Designing a minibinder for an rRNA maturation factor

The target is an rRNA maturation factor from the Microgenomates group.

Target sequence: MINISSKYKNIIEKTVREHGIKGDYEINVFLATVSEIKDLHHKYMASQGYEDEYHDVLSFPLDREVGPDGITRLGDIVICDQEKDIESLAEHGCLHLLGIHHE

Starting binder: NFRMKLKKLIKLDAGLKEKNVEDGEDPQAIKDFKEAVRLTKELMKDVKKIMKSKEYKKDKKFRKFVKMVDSYLPYVKLKFEIRNMLIFNLN

Predicted complex (target, then binder):
Amino acid sequence: MINISSKYKNIIEKTVREHGIKGDYEINVFLATVSEIKDLHHKYMASQGYEDEYHDVLSFPLDREVGPDGITRLGDIVICDQEKDIESLAEHGCLHLLGIHHE
Amino acid sequence: NFRMKLKKLIKLDAGLKEKNVEDGEDPQAIKDFKEAVRLTKELMKDVKKIMKSKEYKKDKKFRKFVKMVDSYLPYVKLKFEIRNMLIFNLN
């Protein structure tokens, strides 16, 4: 598993700012194996009632509140390392974190 | 005390943000991660006690601060659990 947040910083920043998030924010993006994604999905998403729209990407959204350190924590994105278009999945995952008011 | 534990957790969280899979075998990173997990659990218990206190009920500024911490801690707990599965793999 590899943290790839810095590699896709530009697309994440653009997406975040387009949706009205101001100030310091945190989104972490990870590459994970198929096994790791299945384990995460089983443990955190199936038991919490989240729809399984993307077997190849998981997103863990938060409530956009500013933390005690002044950082708005938007959530985490986990992408399967076998996917070809990682940047597109990172953008899509970021939209999911930000679009909790969309169906 | 509550505020000192919170400051320590925020510092550990900032330091752990930059860790990758190869850091999962670094003794200092493992130590810091274990301490962060421990502090998160302790602070979540502290918040529950504080939310029942007279000070919490009477002081609007303190209540706002505690609610902000209450929102932060579940996020950090989930983040550390995900990182444990992906990086540290501790039981």
């Amino acid at each position: 598993m590899i943290n790839i947040s810095s590699k896709y910083k530009n697309i994440i920043e653009k997406t975040v700012r387009e949706h009205g998030i101001k100030g310091d924010y945190e989104i972490n993006v990870f590459l994970a194996t198929v096994s790791e994604i299945k384990d995460l999905h089983h443990k955190y998403m199936a038991s919490q009632g989240y729809e399984d729209e993307y077997h190849d990407v998981l997103s863990f959204p938060l409530d956009r509140e500013v933390g005690p350190d002044g950082i708005t924590r938007l959530g985490d994105i986990v992408i399967c390392d076998q996917e070809k278009d990682i940047e597109s999945l990172a953008e899509h995952g970021c939209l999911h974190l930000l679009g909790i008011h969309h169906e | 005390n509550f505020r000192m534990k919170l400051k320590k957790l925020i510092k550990l969280d900032a330091g752990l943000k930059e860790k990758n899979v190869e850091d999962g075998e670094d003794p200092q990173a493992i130590k810091d991660f274990k301490e962060a997990v421990r502090l998160t659990k302790e602070l979540m218990k502290d918040v529950k006690k504080i939310m029942k206190s007279k000070e919490y009920k009477k002081d609007k500024k303190f209540r706002k601060f505690v609610k902000m911490v209450d929102s932060y801690l579940p996020y950090v707990k989930l983040k550390f659990e995900i990182r444990n599965m992906l990086i540290f793999n501790l039981n």

All structures here, and all effects of substitutions on binding, are computed rather than measured.

1. Changing binder leucine 86 to asparagine is expected to hurt. Leu86, in helix 4, rests against the target's Met1, Phe30, Glu36 and Leu40, whereas the variant cannot be placed reliably. A polar amide probably suits this largely nonpolar patch poorly. The starting design remains the incumbent, the best so far.

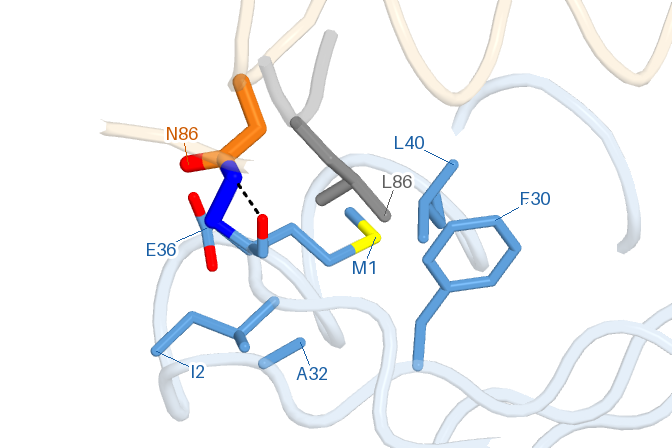
Leucine 86 (gray) to asparagine (orange), with target residues including Met1, Phe30, Glu36 and Leu40 in blue. Each close-up shows one of several predicted models, with close polar atoms joined by dashes; a bond that most other predictions lack is treated as absent in the text.

2. Leucine 78 to isoleucine, in helix 4, gives a predicted loss. Leu78 lies against the target's aromatic Tyr44 and Phe60, and with isoleucine the docking becomes uncertain. These side chains differ only in branching, so shape appears to matter here.

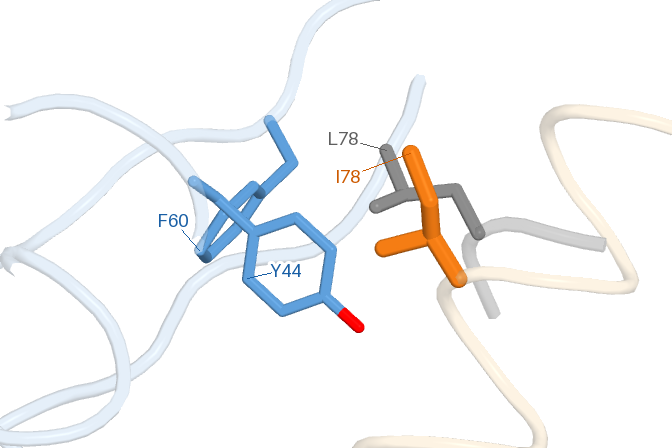
Leucine 78 to isoleucine, beside target Tyr44 and Phe60.

3. For aspartate 13 to valine, in helix 1, the predicted effect is negative. Asp13 forms a salt bridge with target Arg73, and the variant has no dependable placement. The bridge may outweigh the repulsion from nearby target Glu26.

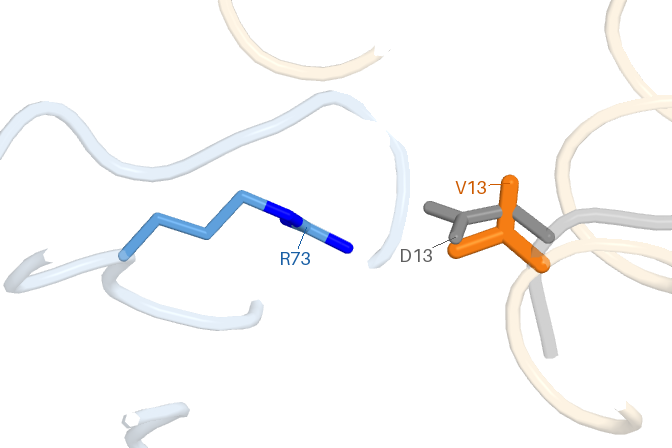
Aspartate 13 to valine, beside target Arg73.

4. Lysine 17 to serine together with tyrosine 72 to glutamate is expected to reduce affinity sharply. The binder's loop residue Lys17 touches target Glu26, while Tyr72 in helix 4 meets target Pro68 and Arg73. The new complex is uncertain, and the two effects cannot be separated.

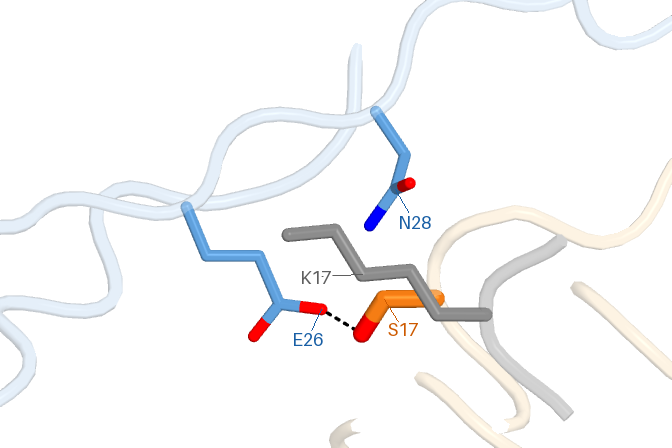
Lysine 17 to serine, near target Glu26 and Asn28.

5. With glutamate 81 to glutamine and methionine 85 to leucine, both in helix 4, the design is less likely to bind, by the model. Glu81 hydrogen-bonds to target Tyr44, and Met85 contacts target Asp39 and Leu40. No trustworthy arrangement emerges; losing the charge, the flexible methionine or both could be responsible.

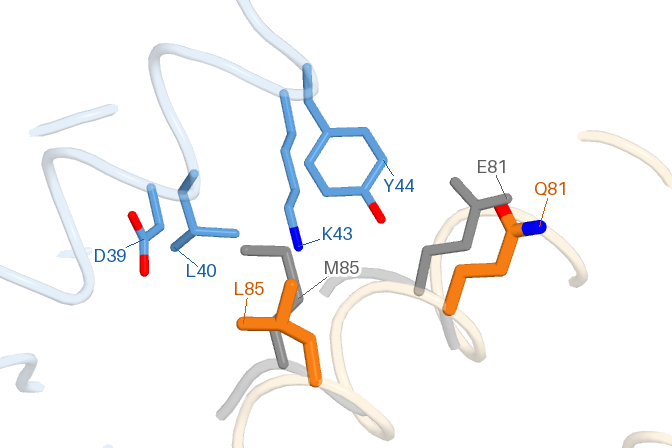
Glutamate 81 to glutamine and methionine 85 to leucine, with target Asp39, Leu40, Lys43 and Tyr44.

6. Methionine 68 to valine, in helix 4, leaves predicted binding about the same. Both side chains touch Gly67 and Pro68 in a target loop, so a shorter nonpolar group seems sufficient. The incumbent keeps methionine.

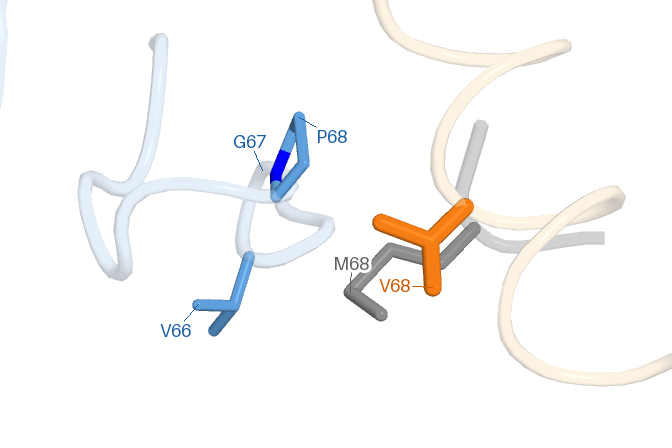
Methionine 68 to valine, beside target Val66, Gly67 and Pro68.

7. Leucine 86 to valine is expected to enhance affinity, and this variant becomes the incumbent. Val86 trades leucine's contacts for target Ala32, while binder Tyr75 and Lys79 gain contacts with target Gly75 and Asn28, respectively. A smaller side chain that stays nonpolar may let helix 4 settle more closely.

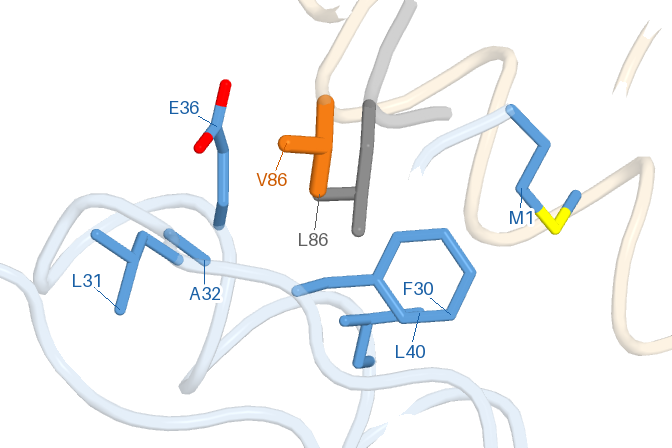
Leucine 86 to valine, with target Met1, Phe30, Ala32, Glu36 and Leu40.

8. Tyrosine 72 to valine with isoleucine 82 to asparagine brings a large predicted loss. Tyr72 contacts target Pro68 and Arg73; Ile82, also in helix 4, sits among target Phe30, Leu40, Phe60, Asp76 and Val78. The variant's placement is unresolved. Burying an amide in that mostly hydrophobic site is plausibly costly, though neither substitution is isolated.

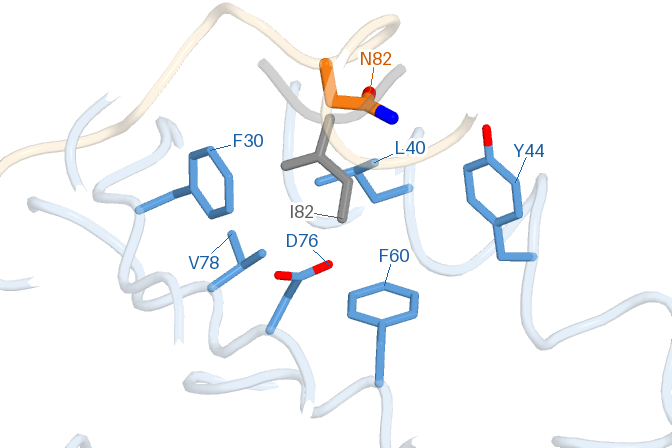
Isoleucine 82 to asparagine, overlaid on the earlier design's pose, among target Phe30, Leu40, Phe60 and Val78.

9. Tyrosine 72 to arginine is expected to hurt greatly. No reliable complex results once the ring against target Pro68 and Arg73 is replaced. Repulsion between the new positive charge and Arg73 is a likely cause.

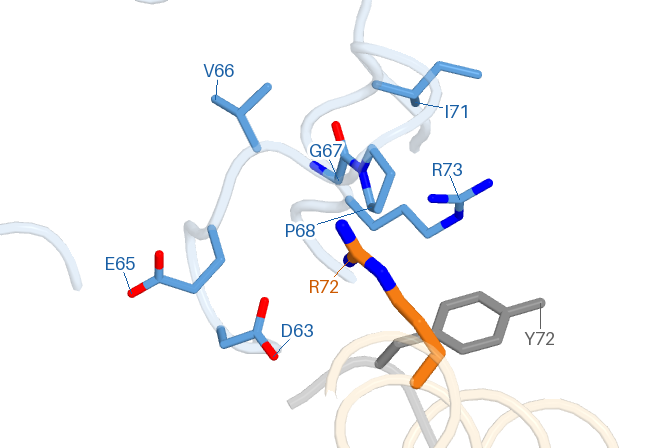
Tyrosine 72 to arginine, near target Asp63, Glu65, Pro68 and Arg73.

10. For valine 86 to arginine, the predicted effect is strongly negative. Val86 nestles against target Ala32, but the variant cannot be docked with confidence. A long, charged side chain probably fits badly where a compact, nonpolar one is favored.

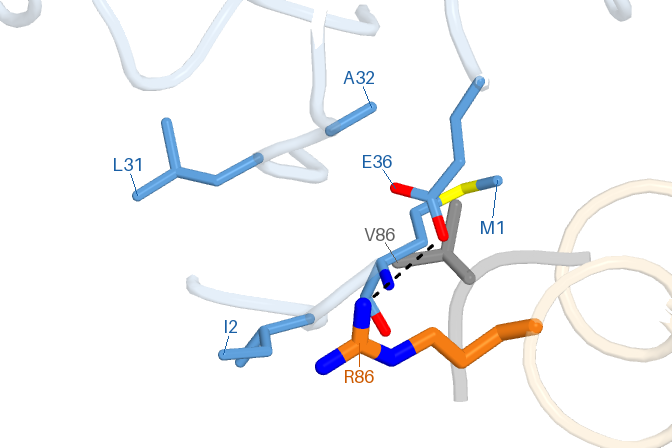
Valine 86 to arginine, near target Met1, Leu31, Ala32 and Glu36.

11. Isoleucine 10 to asparagine, in helix 1, is expected to reduce affinity. Ile10 leans on target Pro68 and Asp69; asparagine's contacts cannot be assigned reliably. An amide presumably covers the nonpolar proline ring less well.

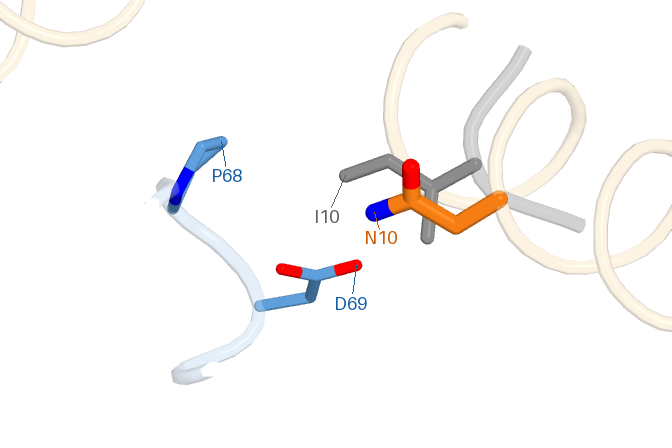
Isoleucine 10 to asparagine, beside target Pro68 and Asp69.

12. Arginine 83 to methionine, in helix 4, gives a predicted gain and is carried forward. Both residues contact target Phe30, whose ring may prefer the uncharged methionine. Elsewhere, binder Lys17 is no longer near the like charge of target Arg73, which could contribute, and binder Tyr75 loses contact with target Glu26 and Gly75.

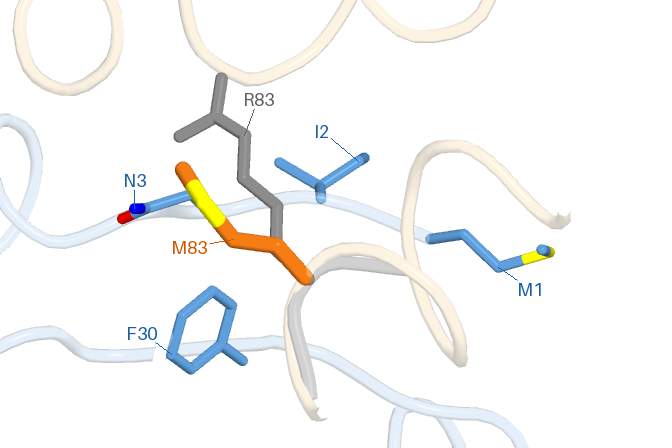
Arginine 83 to methionine, with target Met1, Ile2, Asn3 and Phe30.

13. Asparagine 20 to leucine, in a binder loop, is predicted to make little difference. Asn20 contacts target Asn3, which leucine only grazes, suggesting that this contact matters little. The incumbent stands.

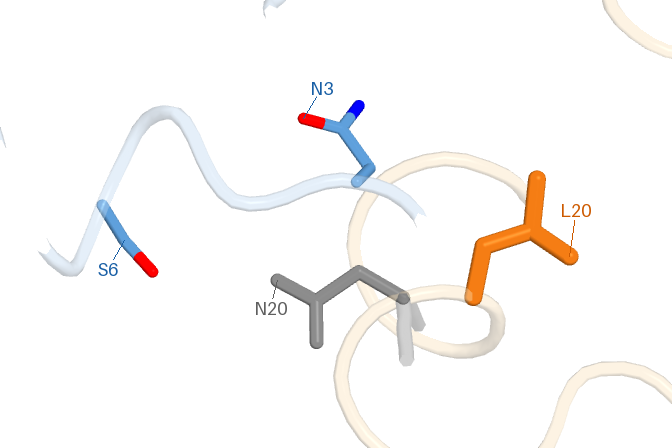
Asparagine 20 to leucine, near target Asn3 and Ser6.

14. Lysine 19 to glutamate with serine 71 to arginine is expected to help, and both enter the incumbent. In the binder loop, Lys19 has no steady partner, whereas Glu19 hydrogen-bonds to target Ser6. In helix 4, Ser71 only brushes target Glu65; Arg71 lies against it, forms a salt bridge with target Asp63 and hydrogen-bonds to the backbone of target Val66. Arginine's reach and charge seem suited to this acidic loop, but either substitution could supply the gain.

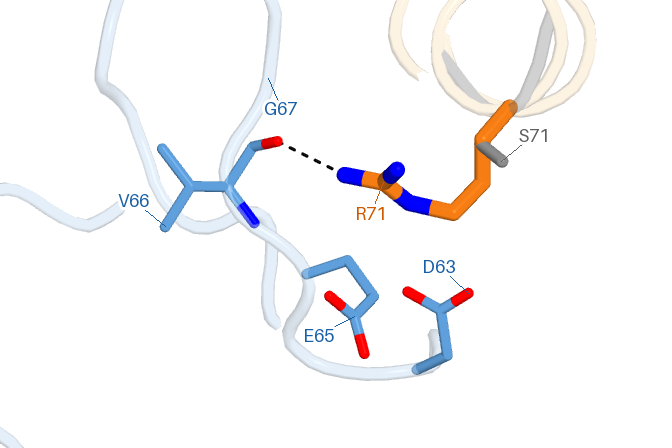
Serine 71 to arginine, with target Asp63, Glu65 and Val66.

15. Phenylalanine 65 to tyrosine, in helix 4, is roughly neutral by the model and is not kept. A marginal contact with target Pro68 fades, while binder Met68 picks up target Val66. Position 65 appears peripheral.

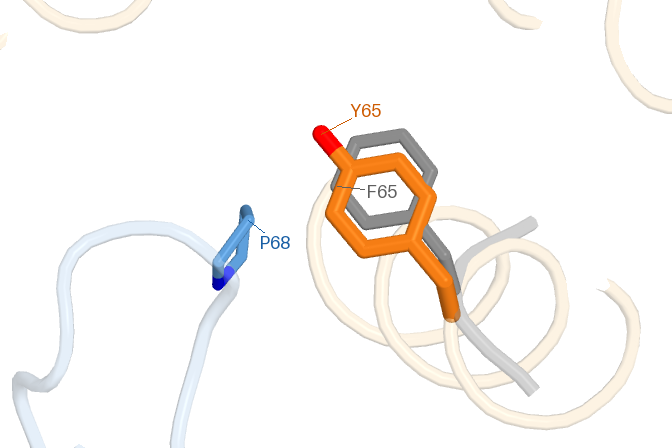
Phenylalanine 65 to tyrosine, near target Pro68.

16. Glutamate 18 to proline makes the design more likely to bind, by the model, and joins the incumbent. This loop position exchanges a backbone hydrogen bond to target Asn3 for packing against the target strand at Asn28, Val29 and Phe30. Proline's ring offers nonpolar surface and may also stiffen the loop.

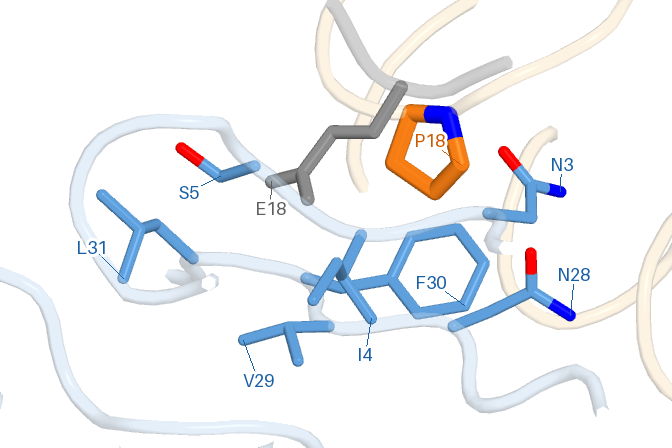
Glutamate 18 to proline, with target Asn3, Asn28, Val29 and Phe30.

17. Aspartate 13 to tryptophan with lysine 17 to tryptophan produces a large predicted loss. Trp13 hydrogen-bonds to target Glu26 and touches target Arg73, but the salt bridge is gone. Trp17 retains lysine's contact with target Asn3 and adds Ile4 and Glu26. Binder Glu19 gains a hydrogen bond to target Ser6, yet binder Ile10 and Val86 lose target Pro68 and Phe30, respectively. The missing bridge or displacement by the bulky rings may outweigh the added contacts.

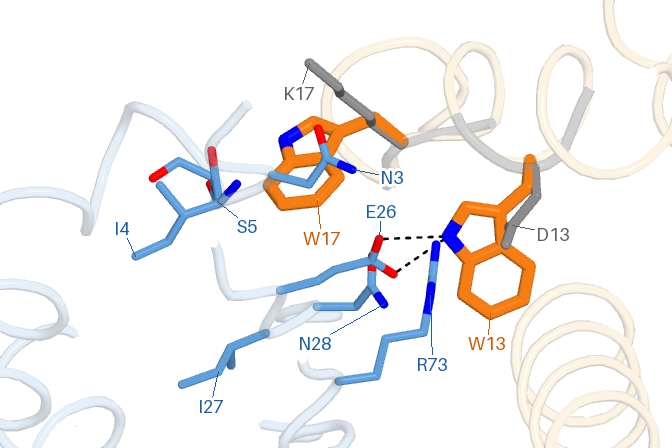
Aspartate 13 and lysine 17 each to tryptophan, with target Asn3, Ile4, Glu26 and Arg73.

18. Tyrosine 72 to threonine leaves expected affinity about level, so the incumbent keeps tyrosine. Threonine preserves the contacts with target Pro68 and Arg73, although binder Ile10 loses touch with Pro68. An aromatic ring therefore seems unnecessary here.

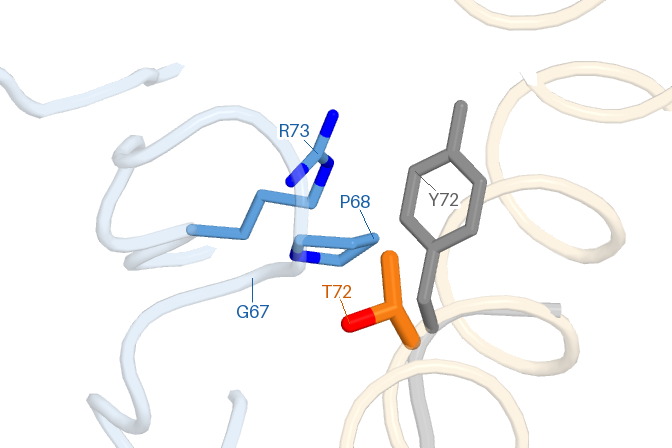
Tyrosine 72 to threonine, beside target Gly67, Pro68 and Arg73.

The best design is variant 16, a large predicted gain over the start, with a confidently modelled interface. It carries glutamate 18 to proline, lysine 19 to glutamate, serine 71 to arginine, arginine 83 to methionine and leucine 86 to valine.

Final binder: NFRMKLKKLIKLDAGLKPENVEDGEDPQAIKDFKEAVRLTKELMKDVKKIMKSKEYKKDKKFRKFVKMVDRYLPYVKLKFEIMNMVIFNLN

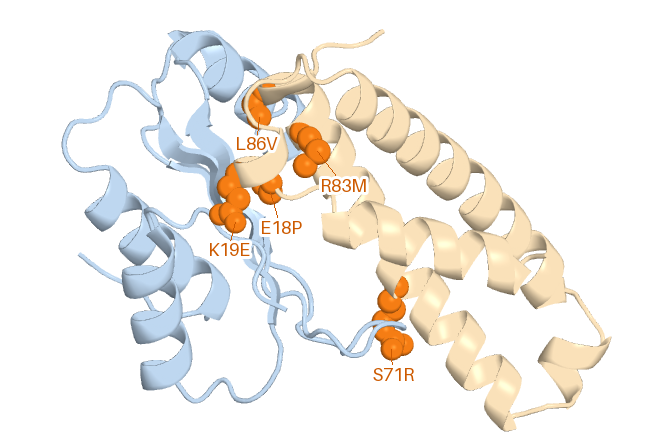
The final complex, with the target pale blue, the binder pale orange and side chains that differ from the start as orange spheres.

The predictions favor a well-fitted nonpolar face on binder helix 4: leucine at 78 against target Tyr44 and Phe60, methionine at 83 against target Phe30, and compact valine at 86 beside target Ala32. Binder Glu81, Ile82 and Met85 seem worth retaining, though the evidence comes only from paired substitutions.

Around that face, they favor nonpolar Ile10 against target Pro68, acidic Asp13 opposite target Arg73, uncharged tyrosine or threonine at 72, and Pro18 against the target strand. Binder Glu19 and Arg71 are favored as a pair, although their new hydrogen bonds and salt bridge do not persist in the final model. Binder positions 20, 65 and 68 tolerate the substitutions tried.

The predictions argue against asparagine at 10 or 86, arginine at 72 or 86, isoleucine at 78, valine at 13, and paired tryptophans at 13 and 17.